Target: DUF503 domain-containing protein from Synergistaceae bacterium

Target sequence: MLRNRGGETTFQLGGVPCYFGILLAELEIPWSRSLKDRRMVVRSLLEKLRKGANVTASDLGPDGAWAMVCLAVATAANDIGQVKSVLDRAEDFLDREAESLDFEMLATRRKVGSYDEFSNREN

Starting minibinder sequence: MEEEFRRRIRKAAEKAKRDFEEALRRAEEGGPSPEEIQRALAHLAMYFALRELEKDEDFSEVR

Predicted structure:
Amino acid sequence: MLRNRGGETTFQLGGVPCYFGILLAELEIPWSRSLKDRRMVVRSLLEKLRKGANVTASDLGPDGAWAMVCLAVATAANDIGQVKSVLDRAEDFLDREAESLDFEMLATRRKVGSYDEFSNREN
Amino acid sequence: MEEEFRRRIRKAAEKAKRDFEEALRRAEEGGPSPEEIQRALAHLAMYFALRELEKDEDFSEVR
């Protein structure tokens, strides 16, 4: 059962811990020759990544590099296995889109933990 | 160029916080739905994760 309004209680879903996960992905678009080309690929990826209700995604740049993109994908759930599964599916999606949109996945990194670990970690 | 990348991360974190607040407001106005709550929590996860990355913690530039 989810706690409604009050802000501070929304992070404890019915007394069950909330888990967060983030995936960072670095990719390269070797055919990109402009910021317009980069924007086209990134917009498509972000829209598709964001289709899940429990997923959000962000473009971290770098700005000015037409062929390089760093993306962040974040998710939350009350089951750590579901958090890991969502990040796995996001990475699989990016791997498949790499073939379709002709980009390369250069590196990925992820972190998964409880809300307490994310929110209380060194302030 | 680490300075510019850190600035970009900070901007993204601030946007994630605003997105969280907006999503929470919508859930309160229309009554909470599972989808709206899950999206709000995803924005919050992004905010906390990007704040940690901004501080040059374990989320250094991916390889």

All structures are modelled, and every effect on binding is a prediction drawn from them rather than a measurement.

## Round 1: A45V, L50V, V62Q

The predicted outcome of binder mutations A45V, L50V and V62Q is a large loss of binding. In the starting design, A45 rests on target F20 and L50 on target L60, while V62 only grazes target A107. The variant cannot be placed reliably on the target. β-Branched valine may fit poorly at the helix 2 positions, although no mutation is tested alone. The starting design remains the parent sequence.

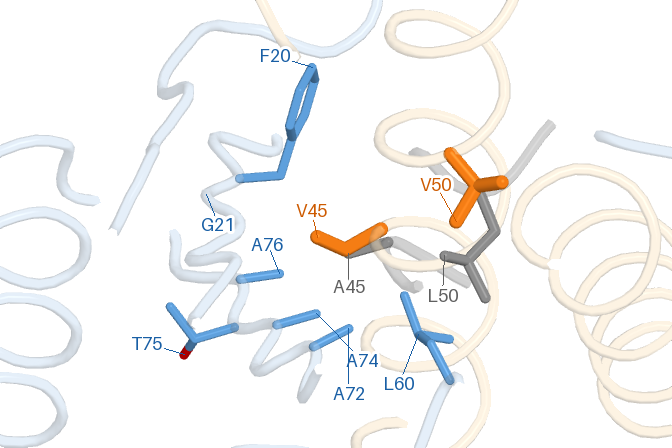
A45V and L50V near target F20, L60 and A74, with old side chains in gray, new ones in orange and target residues in blue. In every panel, a dashed line is a polar contact in that particular model; the discussion ignores those that don't recur across predictions.

## Round 2: L50G, E52A

In the model, L50G with E52A appears highly detrimental to binding, and no dependable complex emerges. Glycine removes the side chain that meets target L60 and tends to destabilize helices. Alanine cannot form the salt bridges that E52 makes with target K111 and R121. Either loss could contribute.

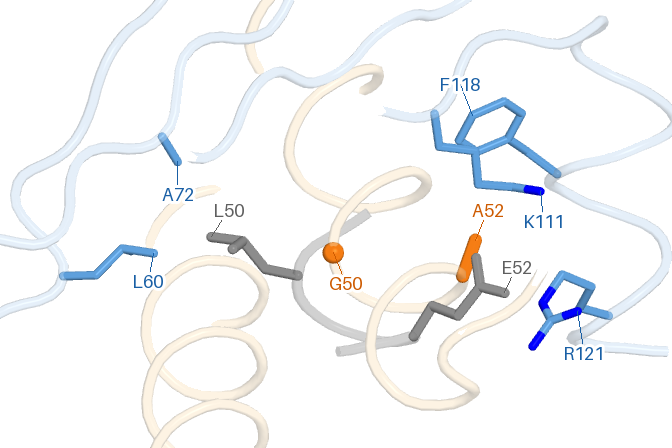
E52A and L50G near target L60, K111 and R121.

## Round 3: E35D, D58F

Compared with the parent sequence, E35D with D58F is predicted to be equivalent. Either acidic residue at position 35 touches target A53. Position 58 exchanges a backbone hydrogen bond to target R109 for packing against target I22, L24 and K111, possibly an even trade. Neither mutation is kept.

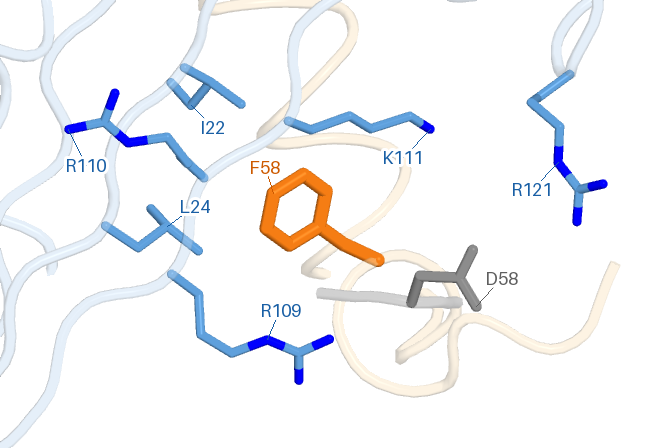
D58F near target I22, L24, R109 and K111.

## Round 4: I37G, R63Q

For I37G with R63Q, the computed binding call is unchanged relative to the parent sequence. Position 37 has no persistent target contact before or after. Position 63 moves from brushing target L106 and A107 to brushing E26, so little is gained or lost, and the parent sequence stands.

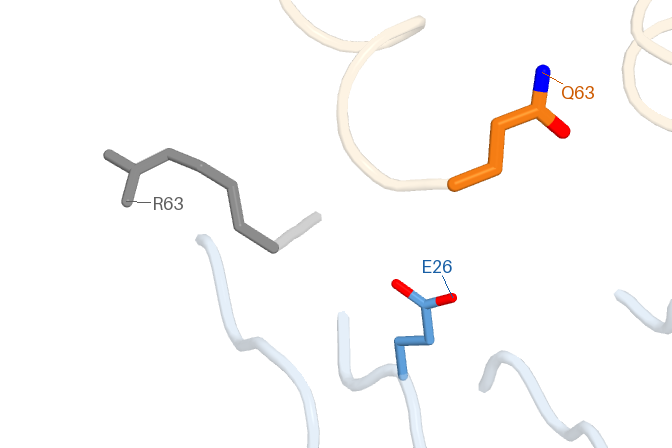
R63Q near target E26, with the old binder superposed on the new pose.

## Round 5: I37D, Q38R

The I37D/Q38R variant is expected to bind about as well as the parent sequence. D37 picks up target M1 and L2, and R38 adds target A53 to the existing N54 contact. The binder shifts: its R8 trades a salt bridge with target D63 for a hydrogen bond to the L60 backbone, and its L44 and A45 leave target F20. These changes may cancel, and the variant is not adopted.

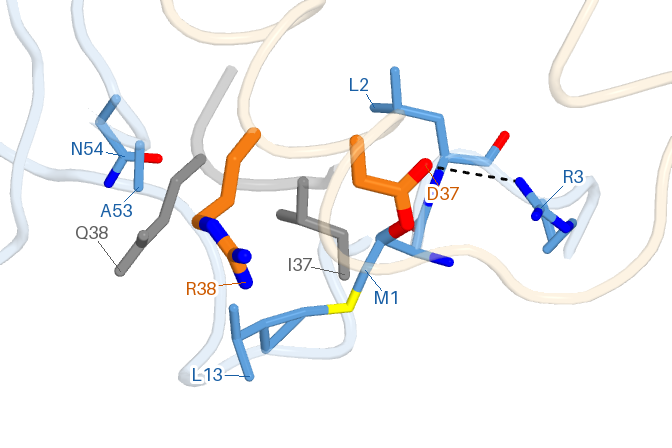
Q38R and I37D near target M1, L2, A53 and N54.

## Round 6: A42K, M46L, R51Q

The modelled outcome of A42K, M46L and R51Q is a large loss of binding. M46 spreads across target strand residues T56 to S58 and A72 to A74, whereas the shorter, branched leucine reaches only T56 and A74. K42 hydrogen-bonds to target N54 and touches T75, but gives up alanine's packing on V55 and T56, and the binder shifts. Position 51 makes no lasting contact, so the other mutations are the likelier causes.

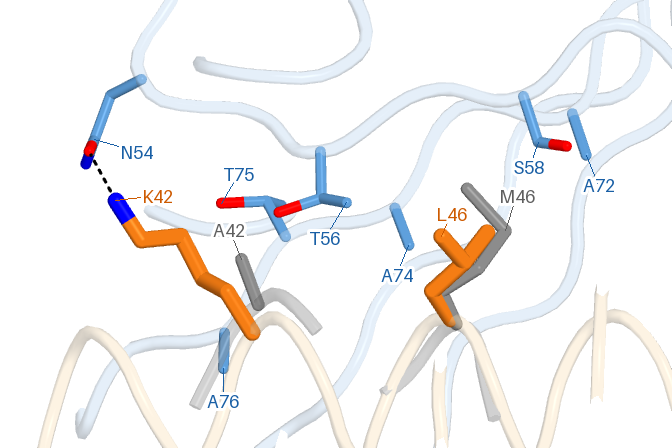
M46L and A42K near target N54, T56, A74 and T75.

## Round 7: A42N, V62A, R63M

Together, A42N, V62A and R63M appear beneficial to predicted binding. N42 keeps alanine's packing on target V55 and T56 and adds hydrogen bonds to N54 and the A76 backbone, which binder Q38 now also engages. A compact amide plausibly suits these polar groups. At the previously loose C-terminus, A62 meets target R109 and M63 lies against target L24 and E26. The contributions cannot be separated, and all three mutations enter the parent sequence.

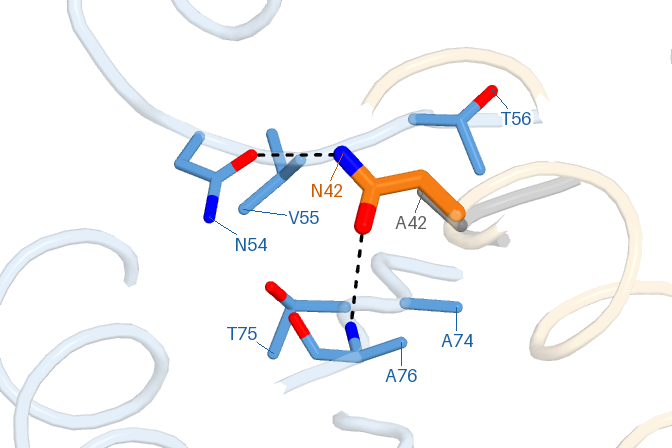
A42N near target N54, V55, T56 and A76.

## Round 8: N42A, F48L, M63R

Against the new parent sequence, N42A, F48L and M63R together give weaker predicted binding. The hydrogen bonds from position 42 disappear, as does that from binder Q38 to target A76. R63 loses methionine's packing on target L24 and E26. L48 retains target F20, Y115 and F118 but not S119. The result is consistent with a contribution from N42, M63 or both.

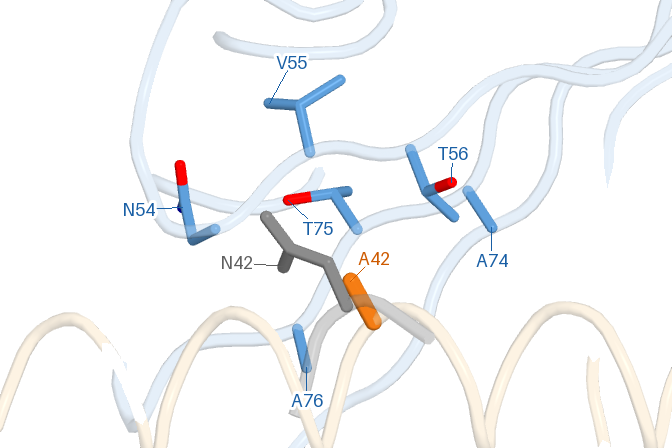
N42A near target N54, V55, T56 and A76.

## Round 9: I37V, F48A

For I37V with F48A, predicted binding is unchanged relative to the parent sequence. Position 37 remains marginal, skimming target L2 instead of L13. A48 still touches target F20 and F118 but loses Y115 and S119. The aromatic ring therefore seems dispensable here despite its broad contacts. Neither mutation is retained.

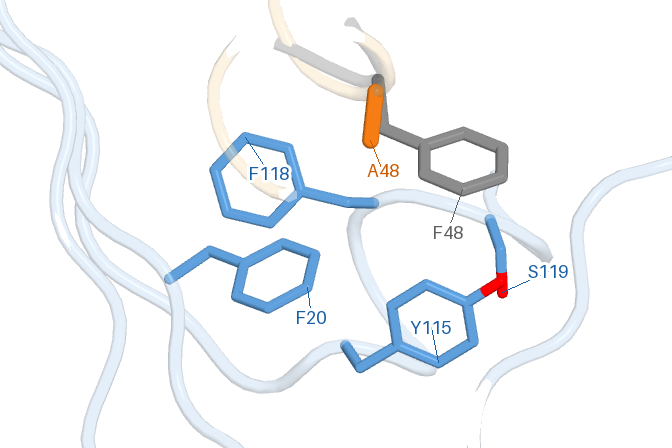
F48A near target F20, Y115, F118 and S119.

## Round 10: F5R, F48L

The F5R/F48L variant binds about the same in the model and is not carried forward. L48 preserves the contacts with target F20, Y115, F118 and S119. R5 loses phenylalanine's contact with target C70, and binder D56 loses its salt bridge to target K111. Tolerance of F48L here points to the reversions as the likelier cause of the loss in round 8.

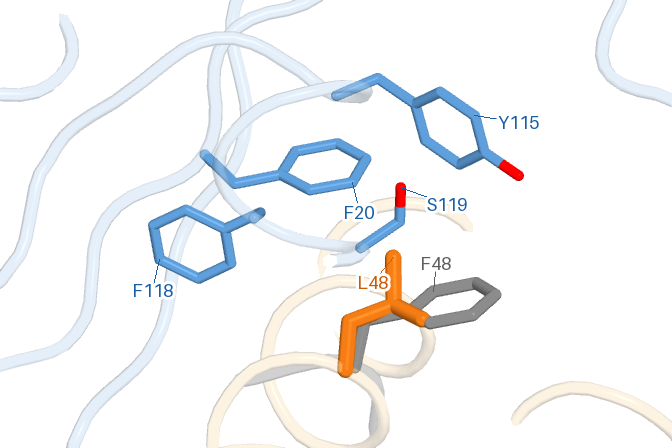
F48L near target F20, Y115, F118 and S119.

## Round 11: L50F, F59L

The computed outcome of L50F with F59L is a large loss of binding. L50 contacts target I22 and L60, whereas F50 keeps only L60, and neighboring binder A49 loses target F118. F59 lies against target L24 and R109 to K111, with a backbone hydrogen bond to R109, but L59 retains only K111. Both excess bulk at position 50 and reduced coverage at position 59 may matter.

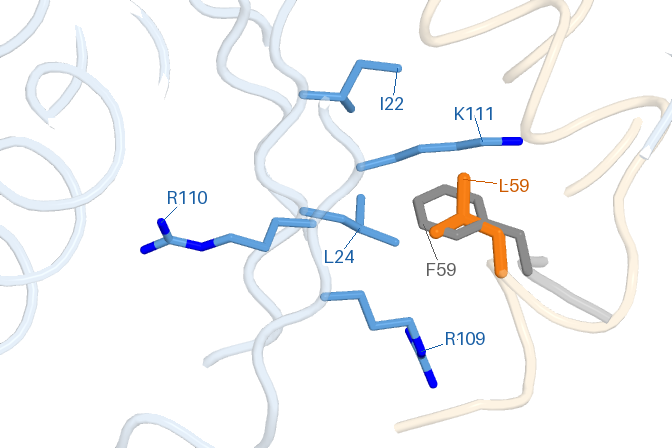
F59L near target L24, R109, R110 and K111.

## Round 12: I9V, L50F, D56H

The combination of I9V, L50F and D56H appears strongly detrimental to modelled binding. F50 again loses target I22, and binder A49 again separates from target F118. H56 forfeits the salt bridge to target K111, while V9 gives up only a glancing contact with target L60. The repeated pattern suggests that the ring at position 50 disturbs how helix 2 sits.

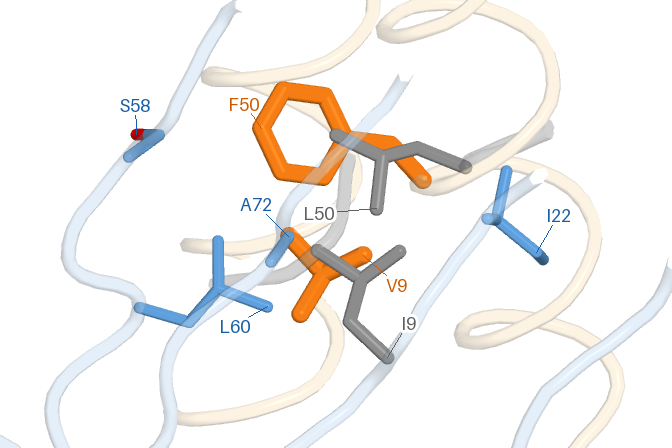
L50F and I9V near target I22, S58, L60 and A72.

## Round 13: N42V, A49P

Relative to the parent sequence, N42V with A49P is computed to be equivalent. V42 lacks asparagine's hydrogen bonds but fits against target N54 to T56, T75 and A76, which may compensate. P49 keeps alanine's contacts with target I22 and F118, although proline usually strains a helix. The parent sequence is retained.

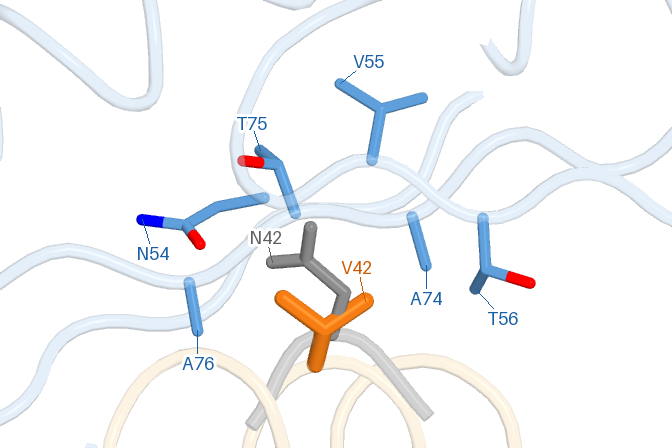
N42V near target N54, V55, T56, T75 and A76.

## Round 14: L50F, D58V

For L50F with D58V, the predicted binding call is greatly weakened relative to the parent sequence. Once more, position 50 loses target I22 and binder A49 loses target F118. V58 drops the backbone hydrogen bond to target R109, a loss tolerated in round 3, albeit with new packing. L50F is common to rounds 11, 12 and 14 and is the probable cause, though it is never tested alone.

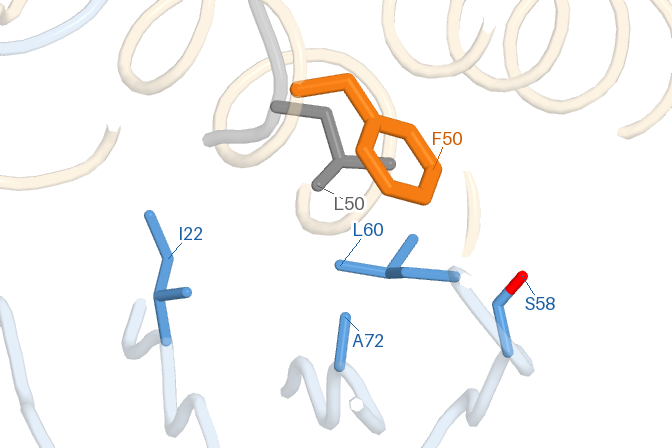
L50F near target I22, S58, L60 and A72.

## Round 15: E52D, L53I

The E52D/L53I variant is predicted to bind the target better. The shorter D52 preserves the salt bridge to target K111 and the contact with F118. Whereas L53 touches only target L24, I53 also reaches I22 and K111, suggesting that its branching fits the strand surface more closely. Some contacts lapse, including binder L50 with target L60 and binder M63 with target E26. The gain belongs to the pair, and both mutations join the parent sequence.

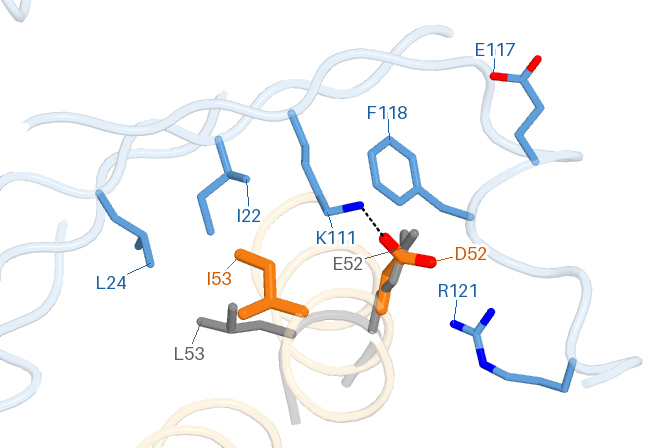
E52D and L53I near target I22, L24, K111 and F118.

## Round 16: A49W, I53W

The expected outcome of A49W with I53W is a loss of binding. W49 leaves target F118, spreads over F20 to I22 and K111 to G113, and hydrogen-bonds to the F20 backbone. However, W53 keeps only target L24, and the salt bridge between binder D52 and target K111 breaks. The added aromatic surface apparently fails to repay the disruption around K111.

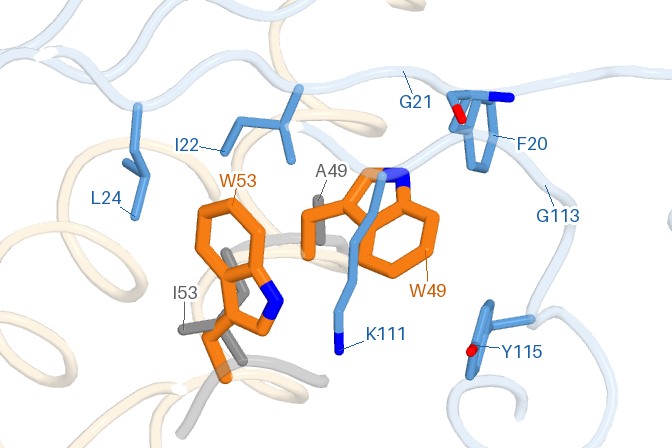
A49W and I53W near target F20, I22, L24 and K111.

## Round 17: N42W, F59L, M63L

In combination, N42W, F59L and M63L appear severely detrimental to predicted binding. W42 touches the same target residues as valine in round 13 and likewise lacks asparagine's hydrogen bonds, but here binder Q38 also loses target N54 and A76, perhaps through crowding. L59 gives up the packing on target L24, R109 and K111, and L63 keeps target L24 but not R109. Damage at either end of the interface could account for the result.

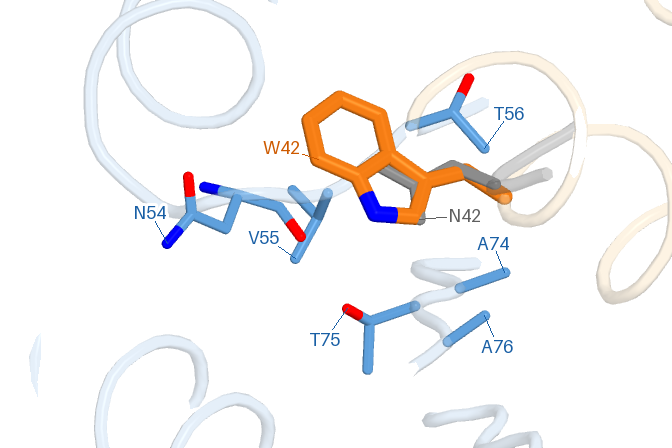
N42W near target N54, V55, T56, T75 and A76.

## Round 18: R8D, M46F

Compared with the parent sequence, R8D with M46F is predicted to bind far more weakly, and its placement is uncertain. In the parent sequence, R8 hydrogen-bonds to the backbone of target L60 and rests on G61 and P62; aspartate is shorter and might be repelled by target D63. A rigid ring may also be unable to follow methionine across target T56, A57 and A72 to A74.

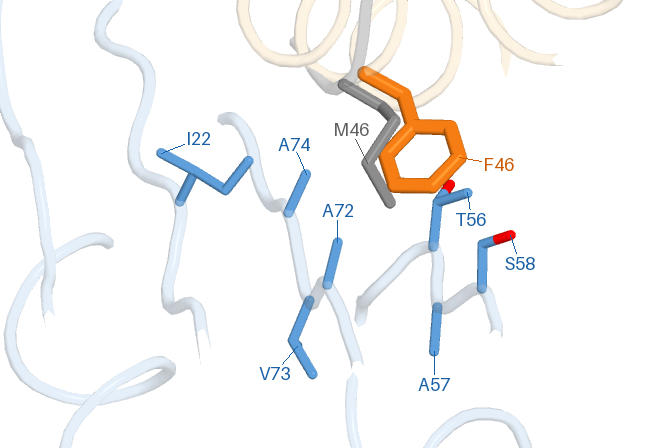
M46F near target T56, A57, A72, V73 and A74.

## Round 19: A45Q, F48Q, I53W

For A45Q, F48Q and I53W, computed binding is greatly weakened relative to the parent sequence, with no trustworthy model of the complex. The glutamines replace nonpolar residues that cover target F20, along with T75 for A45 and Y115, F118 and S119 for F48. Tryptophan replaces the isoleucine against target I22, L24 and K111. Crowding and burial of polar groups are both plausible, but no new contacts are available to distinguish them.

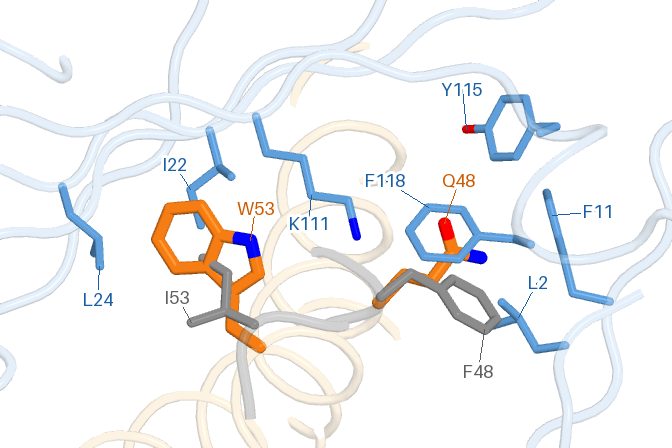
I53W and F48Q near target I22, L24, K111, Y115 and F118.

## Final design and target preferences

The best design is that of round 15, which carries A42N, E52D, L53I, V62A and R63M. It is predicted to bind far better than the starting design, and its interface is modelled with confidence.

Final sequence: MEEEFRRRIRKAAEKAKRDFEEALRRAEEGGPSPEEIQRALNHLAMYFALRDIEKDEDFSEAM

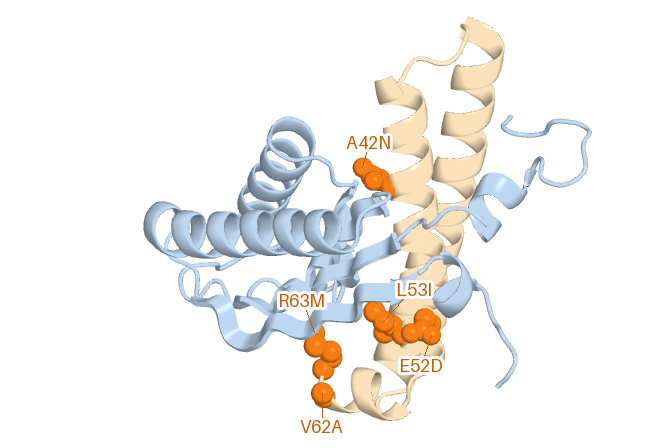
The final complex, with the target in pale blue, the binder in pale orange and side chains that differ from the start as orange spheres.

The predictions favor a helix that lays closely fitting nonpolar side chains across the target's strands, with polar anchors at either end. Because every round combines mutations, the preferences at single positions are inferences. At the center, the favored binder residues are flexible M46 over target T56 and A72 to A74, small A45 and A49 against target F20 and I22 respectively, and aliphatic L50 and I53 around target I22. Binder F59 and M63 extend this packing to target L24 and R109.

At one end, the models favor a compact residue at binder position 42: asparagine hydrogen-bonds to target N54 and A76, and valine is tolerated. At the other, acidic binder residues D52 and D56 pair with target K111. From helix 1, binder R8 engages the backbone of target L60. Binder positions 5, 35 and 37 seem permissive, and position 48 accepts smaller nonpolar residues.

The predictions most consistently disfavor variants that replace L50, whether with glycine, valine or phenylalanine. They also disfavor those that replace M46, shrink F59, enlarge A45, carry R8D or E52A, or place lysine at position 42 or tryptophan at positions 42, 49 or 53. On this target, predicted binding appears to benefit more from matching shape than from adding bulk.